Biochemist: The target is a lipocalin/cytosolic fatty-acid binding domain-containing protein from the grass family, Poaceae.

Target sequence: MAMRVVRDLDLERYAGRWYEIACFPSTFQPKTGTNTRATYTLNPDGTVKVLNETWTDGRRGHIEGTAWRADPASDEAKLKVRFYVPPFLPIIPVTGDYWVLHIDGDYQYALVGQPSRKYLWILCRQPHMDEAVYNELVERAKEEGYDVSKLRKTAHPDPPPESEESPRDGGMWWIKSIFGK

Starting minibinder, 69 residues: MDYREMAEEIVERVEEEEGVKLTEKQIEDLEEFVKIIAQNVLSMIGVDDEDLLYDVAYRVFKYVVEQNQ

Predicted structure:
Amino acid sequence: MAMRVVRDLDLERYAGRWYEIACFPSTFQPKTGTNTRATYTLNPDGTVKVLNETWTDGRRGHIEGTAWRADPASDEAKLKVRFYVPPFLPIIPVTGDYWVLHIDGDYQYALVGQPSRKYLWILCRQPHMDEAVYNELVERAKEEGYDVSKLRKTAHPDPPPESEESPRDGGMWWIKSIFGK
Amino acid sequence: MDYREMAEEIVERVEEEEGVKLTEKQIEDLEEFVKIIAQNVLSMIGVDDEDLLYDVAYRVFKYVVEQNQ
Repeated sequence: MAMRVVRDLDLERYAGRWYEIACFPSTFQPKTGTNTRATYTLNPDGTVKVLNETWTDGRRGHIEGTAWRADPASDEAKLKVRFYVPPFLPIIPVTGDYWVLHIDGDYQYALVGQPSRKYLWILCRQPHMDEAVYNELVERAKEEGYDVSKLRKTAHPDPPPESEESPRDGGMWWIKSIFGK
Repeated sequence: MDYREMAEEIVERVEEEEGVKLTEKQIEDLEEFVKIIAQNVLSMIGVDDEDLLYDVAYRVFKYVVEQNQ
């Protein structure tokens, strides 16, 4: 069954911060992190800088990546996203699909999936979402063939500090420990 | 998933390959790295592959150990 996606997504309007309201959790960790958010910045060449952040056991995890339109000639909101692991060394590229299934006219709520339907994200400009809006997005996902019983809401307790640009949170602290530096 | 077990397997492999003895602190640090990659990277991009997790963790750890010699 063909999955419907947004057409003519305006990447300038889509840019900025999105909070994860709910997702299909990975089998690596059924206990997802807290305060999960993504920040998208449109680059002059039309690619998108992606910064994903989450907090697990009081520690900030983050990763930067790049997204681009899978088919520049298409009007469909189908992007590829690539991350390097670790993000400071280009050792292993990991690429995934990022399909925007629904967005409201004010770019406040987004439903994001992928062609396999293995993962799904409900995003919002705020760390909370009205229950009626949430339920509408869940029904849209169900209509697109997703098993919505897999959705887990993401906790957003006290907000983390606006920036944690310390050496410990720069993504390098554990490597320095191994190096003895 | 048993992140400590994966970290111990990687450490044993690297100890053999590099001819070194690694500390409990380094095993703990690797366990934390494995958790970070799985929970904050792979899960966030929809990748659910334990063999990939092992390979990433092993390659990065071995690189770090080699640079510290």

How does this design sit?

Structural biologist: Every structure and binding outcome here comes from computation, not experiment. The binder's second and third helices lie against a largely hydrophobic surface. Binder A38, L42 and L53 gather around target F28, while V41 and I45 meet target strand residues I63, F83, V85 and V94. Binder F33, F61 and V64 reach the target helix carrying W174, I178 and F179. From the connecting loop, binder D48 hydrogen-bonds to target T27.

Biochemist: The first trial is D29E, in the binder's second helix, where the aspartate rests on target I178. What happens?

Structural biologist: Computed binding stays level. Glutamate keeps both the charge and that contact. Only replacements that come out ahead are carried forward, so the start remains the working design.

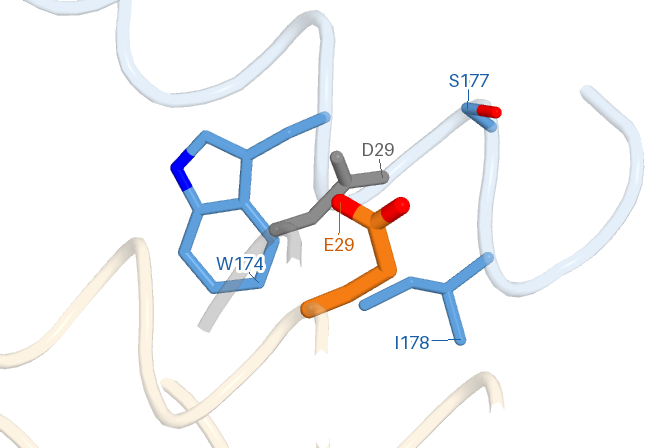
D29E beside target W174, S177 and I178, with the old side chain gray, the new one orange and target residues blue. Only one of the repeated predictions is pictured each time, with dashes for its possible hydrogen bonds; the description keeps to bonds found in a majority of the models.

Biochemist: And E32M? That glutamate only grazes target R59.

Structural biologist: The prediction is about the same. Methionine brushes target W173, and other binder residues gain contacts with target P86, P87 and F88, without evident benefit.

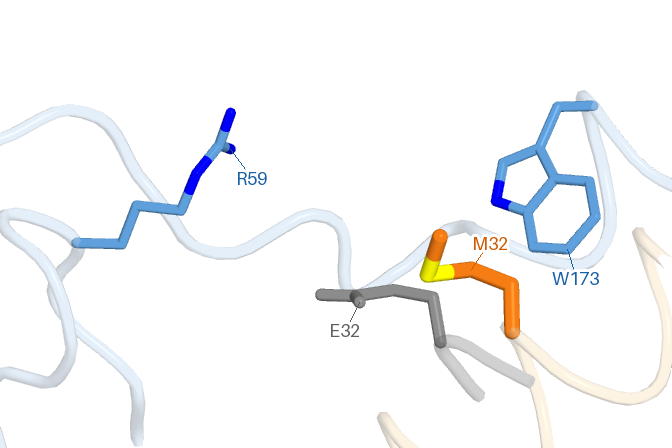
E32M with target R59 and W173.

Biochemist: In the third helix, E50 lies against target F28. What about E50T?

Structural biologist: Predicted binding is essentially unchanged. The threonine cannot be placed reliably, so its contacts are unknown.

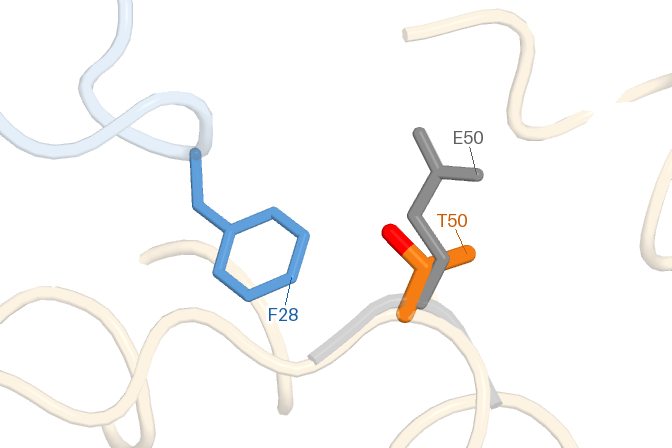
E50T with target F28.

Biochemist: Q39R replaces a glutamine that skims target T56. Does a positive charge matter?

Structural biologist: It comes out even in the prediction, with the arginine's position too uncertain to interpret.

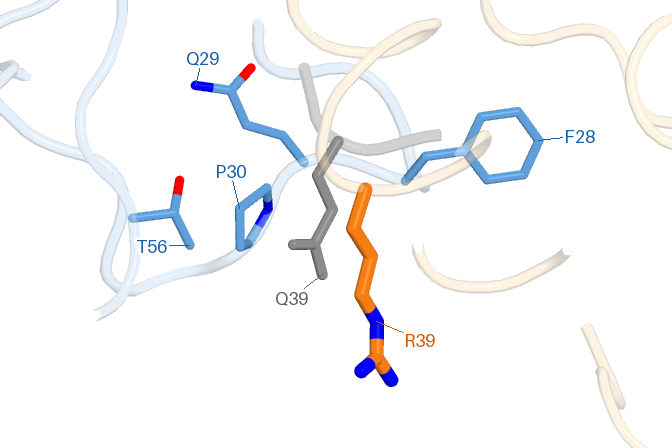
Q39R with target F28, Q29, P30 and T56.

Biochemist: Back at the glutamate on target F28, what does E50D do?

Structural biologist: Computed binding holds steady. The shorter acid hardly reaches F28, and binder D48 picks up target Y119. Together with E50T, this suggests the glutamate's contact is dispensable.

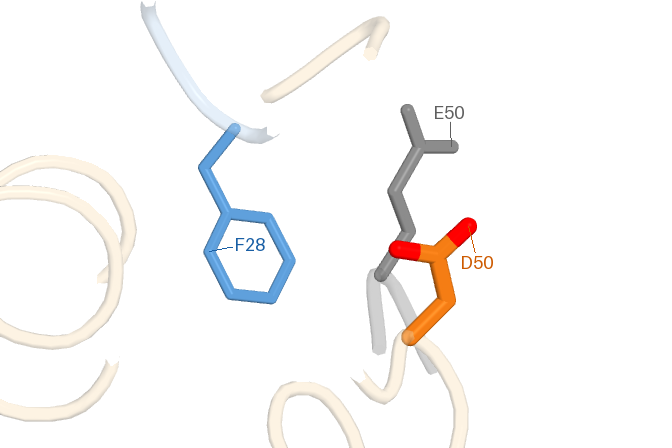
E50D with target F28.

Biochemist: Binder M44 sits against target N52. How does M44Q fare?

Structural biologist: It makes little predicted difference. Glutamine is more polar, but there is no dependable structure showing where it goes.

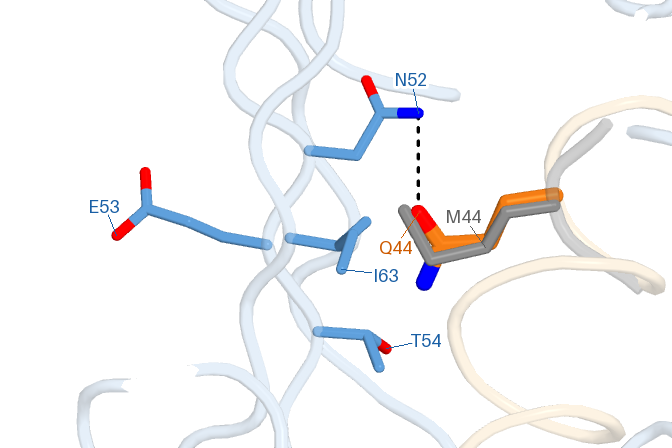
M44Q with target N52, E53, T54 and I63.

Biochemist: In the binder's loop, V47 lightly touches target S26, F28, V94 and Y119. What about V47I?

Structural biologist: Computed binding is level again, so the starting sequence is still the working design. Isoleucine also brushes target T95, and some contacts change elsewhere, but its own packing remains slight, perhaps too slight to matter.

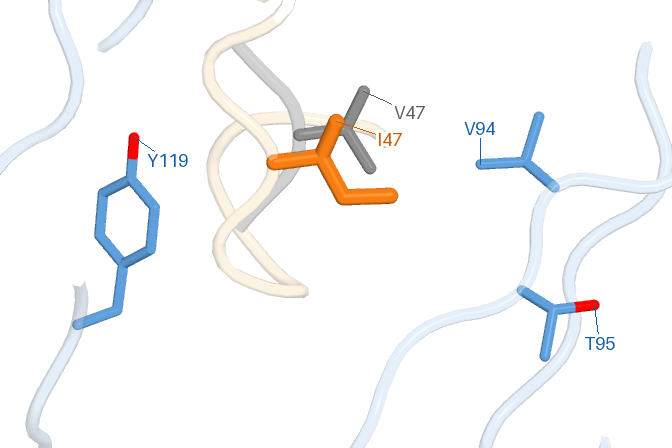
V47I with target V94, T95 and Y119.

Biochemist: V60A shortens a third-helix valine that rests on target P86. What follows?

Structural biologist: It is predicted to improve binding and enters the working design. Alanine only grazes target I92 and W174, but the binder shifts. Its D29 now meets target W173 and W174, its F33 meets target V85, and its E50 leaves target F28. Removing bulk probably lets the helices settle more favorably.

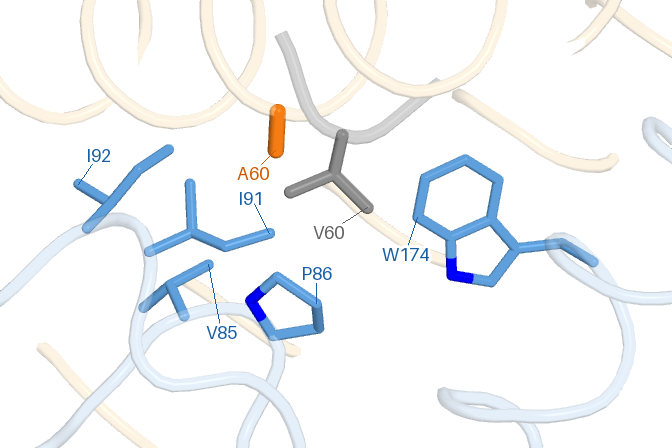
V60A with target V85, P86, I91, I92 and W174.

Biochemist: Next is D48Q/V64M/N68F. Binder D48 now hydrogen-bonds to target T27 and Y119, V64 touches target W174, I178 and F179, and N68 hydrogen-bonds to the backbone of target I178.

Structural biologist: The combination ties in the prediction and is dropped. Glutamine keeps the bonds to T27. Methionine trades target I178 for L89 and I175, while phenylalanine gives up the backbone bond and meets target I175, F179 and K181. Gains and losses may cancel.

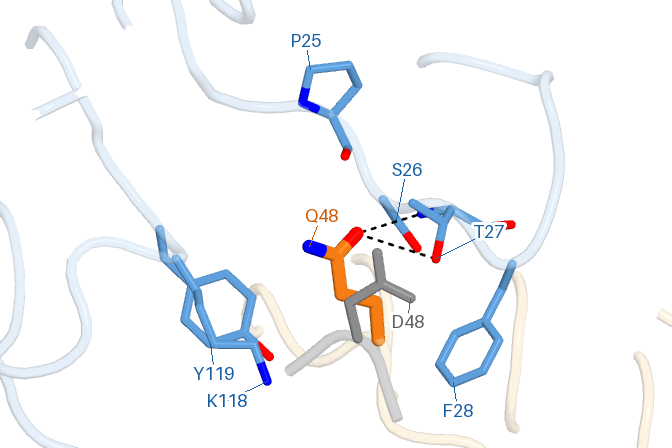
D48Q with target S26, T27, K118 and Y119.

Biochemist: What about V64F alone, at that valine facing target W174, I178 and F179?

Structural biologist: Computed binding hardly moves. The ring exchanges target I178 for I175. As with methionine, extra bulk seems to offer no advantage, and valine stays.

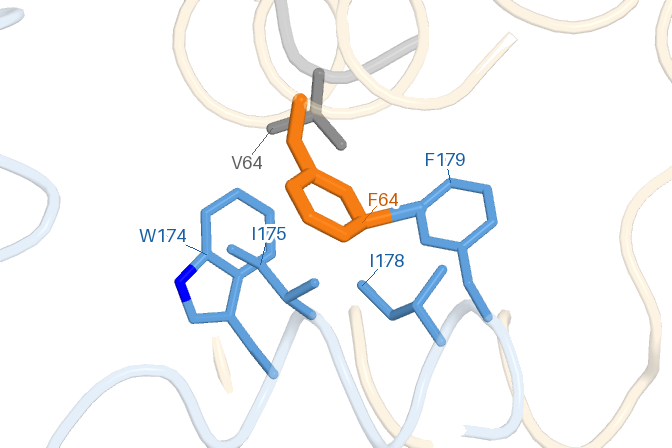
V64F with target W174, I175, I178 and F179.

Biochemist: Then Q26R/E32H/N40D. Binder Q26 skims target I178, E32 lies on target W173, and N40 brushes target G61, H62 and I63.

Structural biologist: This is predicted to diminish binding and is set aside. None of the new side chains can be placed with confidence, so contacts don't explain the loss, and no single replacement can be blamed.

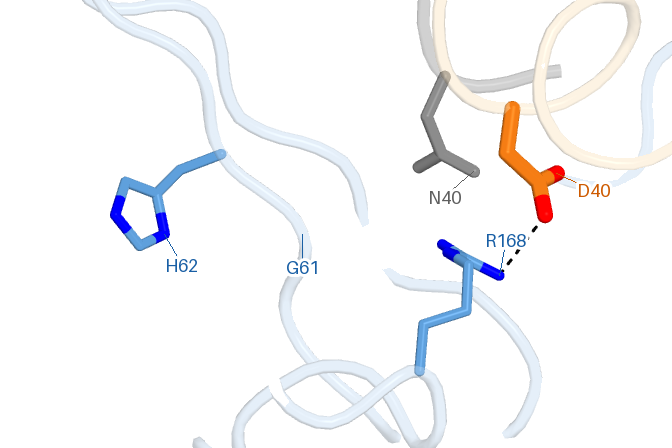
N40D with target G61, H62 and R168.

Biochemist: Binder V41 now contacts target I63, F83 and V94. What does V41Y do?

Structural biologist: Computed binding goes up sharply, and V41Y joins V60A in the working design. Tyrosine keeps target I63 and reaches the target loop at P86, P87 and F88. Aromatic rings pack well against proline and phenylalanine, which plausibly explains the gain. Neighbors rearrange too: binder F33 gains target F88, and L42 takes over target V85 from binder F33 and I37.

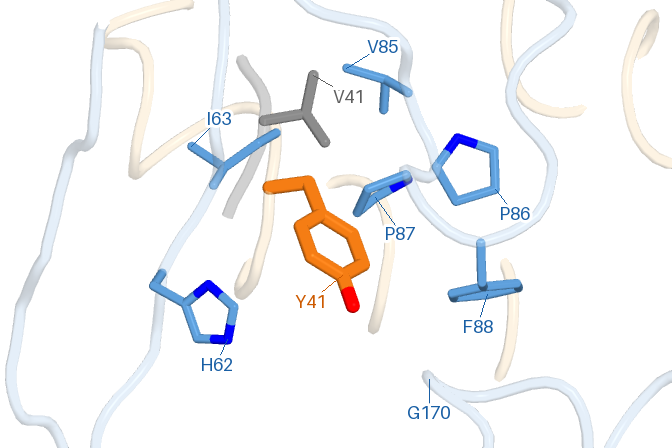
V41Y with target I63, V85, P86, P87 and F88.

Biochemist: So binder L42 touches both target F28 and V85. How about L42M?

Structural biologist: It comes out behind in the prediction. Methionine keeps F28 but loses V85, suggesting that this position needs to bridge the two.

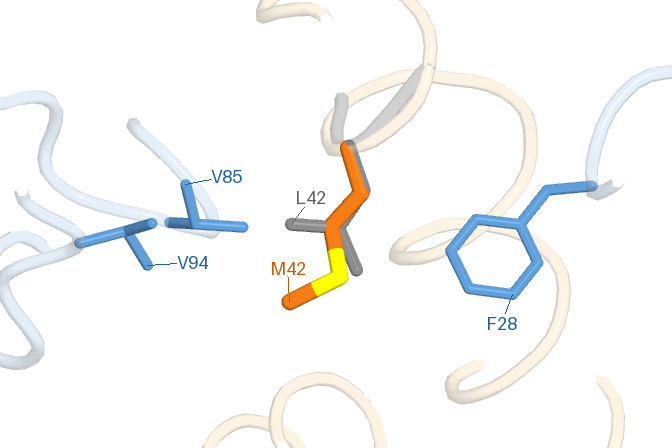
L42M with target F28, V85 and V94.

Biochemist: And R59K, where the arginine leans on target I92?

Structural biologist: Predicted binding is much the same, so arginine stays. Lysine also lies on I92, probably because both offer a long hydrocarbon stem.

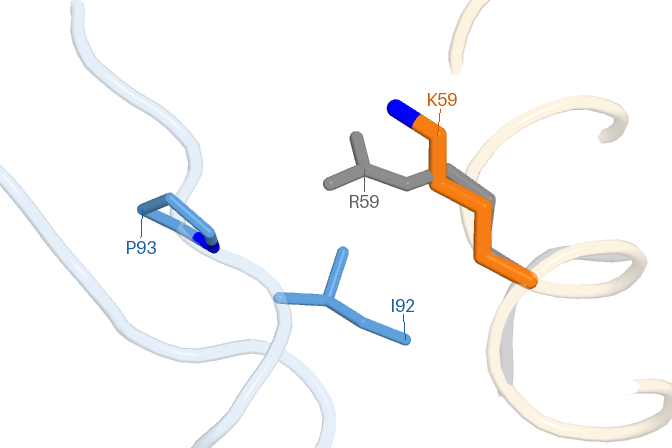
R59K with target I92 and P93.

Biochemist: Y63V replaces a tyrosine lying across target L89 and I91. What is the result?

Structural biologist: It is predicted to impair binding. Valine retains only I91, and a new contact between binder Y41 and target V85 does not make up for it. Covering this hydrophobic loop seems to require a longer reach.

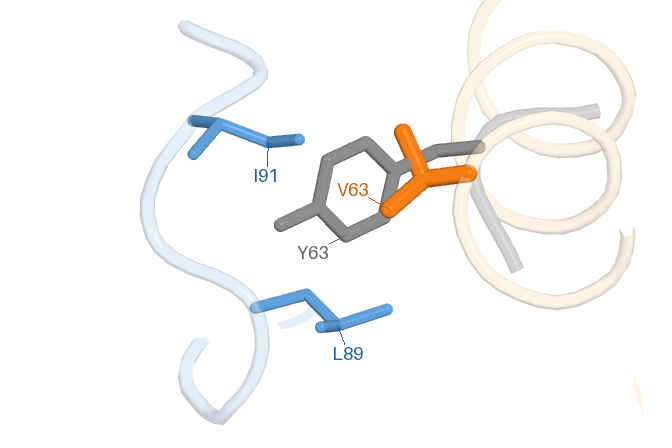
Y63V with target L89 and I91.

Biochemist: In the binder's loop, G46 just brushes target Y119 and W121. What about G46Y?

Structural biologist: Computed binding goes down, although tyrosine hydrogen-bonds to target E20 and lies against target C23, P25, Y119 and W121. Those added contacts don't explain the decline. The loop may need a backbone shape that glycine adopts more easily.

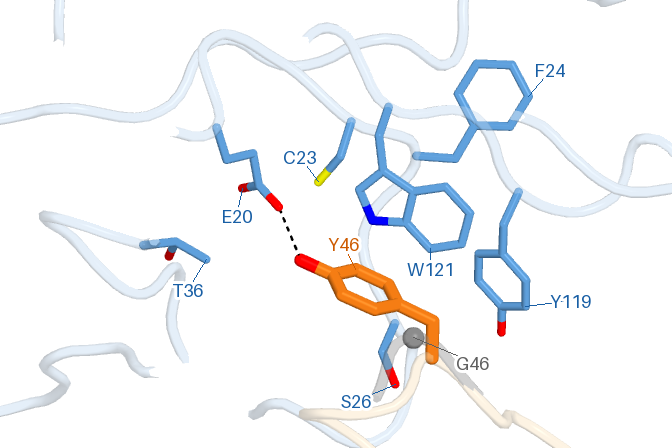
G46Y with target E20, C23, Y119 and W121.

Biochemist: In the same loop, D49 makes glancing contact with target F28, K118 and Y119. How does D49L fare?

Structural biologist: It comes out far behind in the prediction, leaving the working design at V60A/V41Y. The leucine has no reliable placement, so any reason is tentative. Aspartate may stabilize the start of the third helix or complement the charge of target K118, and leucine could do neither.

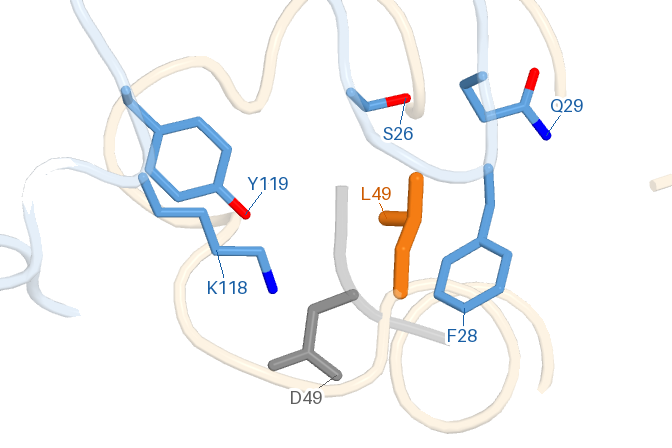
D49L with target F28, K118 and Y119.

Biochemist: What about D29E/N40R/L42F? Binder D29 now hydrogen-bonds to target S177, N40 has no consistent target partner, and L42 spans target F28 and V85.

Structural biologist: The set is predicted to boost binding and is carried forward. Glutamate rests against target S177 and I178 without that hydrogen bond, arginine finds no regular partner, and phenylalanine keeps both F28 and V85. Binder M44 loses its packing against target N52. The ring may fill its space better than leucine, but no trial isolates it, and D29E made no difference alone only in an earlier background.

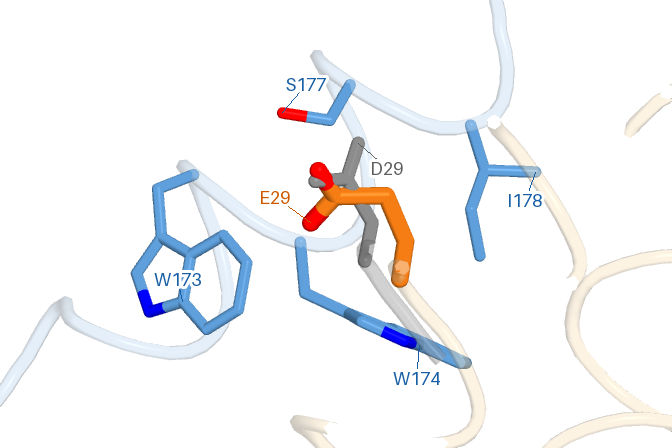
D29E with target W173, W174, S177 and I178.

Biochemist: Which design is best overall?

Structural biologist: The one carrying D29E/N40R/V41Y/L42F/V60A. It comes out far ahead of the start in the prediction, with a confidently modelled interface.

Final sequence: MDYREMAEEIVERVEEEEGVKLTEKQIEELEEFVKIIAQRYFSMIGVDDEDLLYDVAYRAFKYVVEQNQ

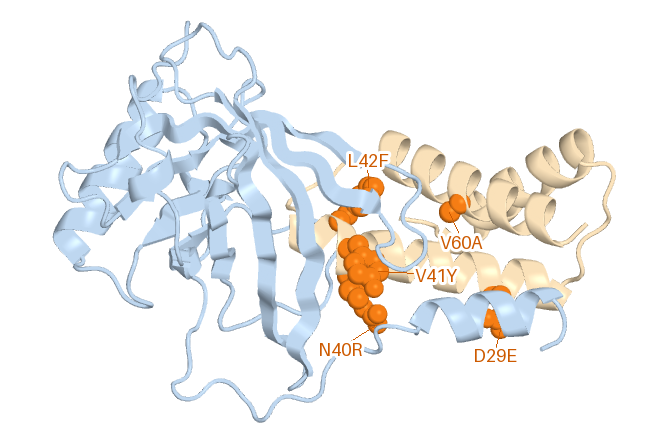
The final complex, with the target pale blue, the binder pale orange and side chains that differ from the start as orange spheres.

Biochemist: What does this target want from a binder?

Structural biologist: The predictions favor a hydrophobic helical face with well-placed aromatics. Binder Y41 and F33 cover the target loop around P86 and F88, Y63 spans target L89 and I91, and phenylalanine or leucine at binder position 42 bridges target F28 and V85. Binder M44, I45 and V56 supply nonpolar packing on the target's strands, while I36, F61 and V64 meet its helix. A small residue at binder position 60 appears to help this face settle.

In the binder's loop, the predictions favor keeping G46 and D49, with a polar side chain at 48 that hydrogen-bonds to target T27. Binder positions 47, 50, 59 and 64 tolerate the replacements tried. The changes to avoid are bulky residues at binder 46 or 49, methionine at 42, a short side chain at 63, and Q26R/E32H/N40D as a set. Adding contacts does not by itself improve predicted binding.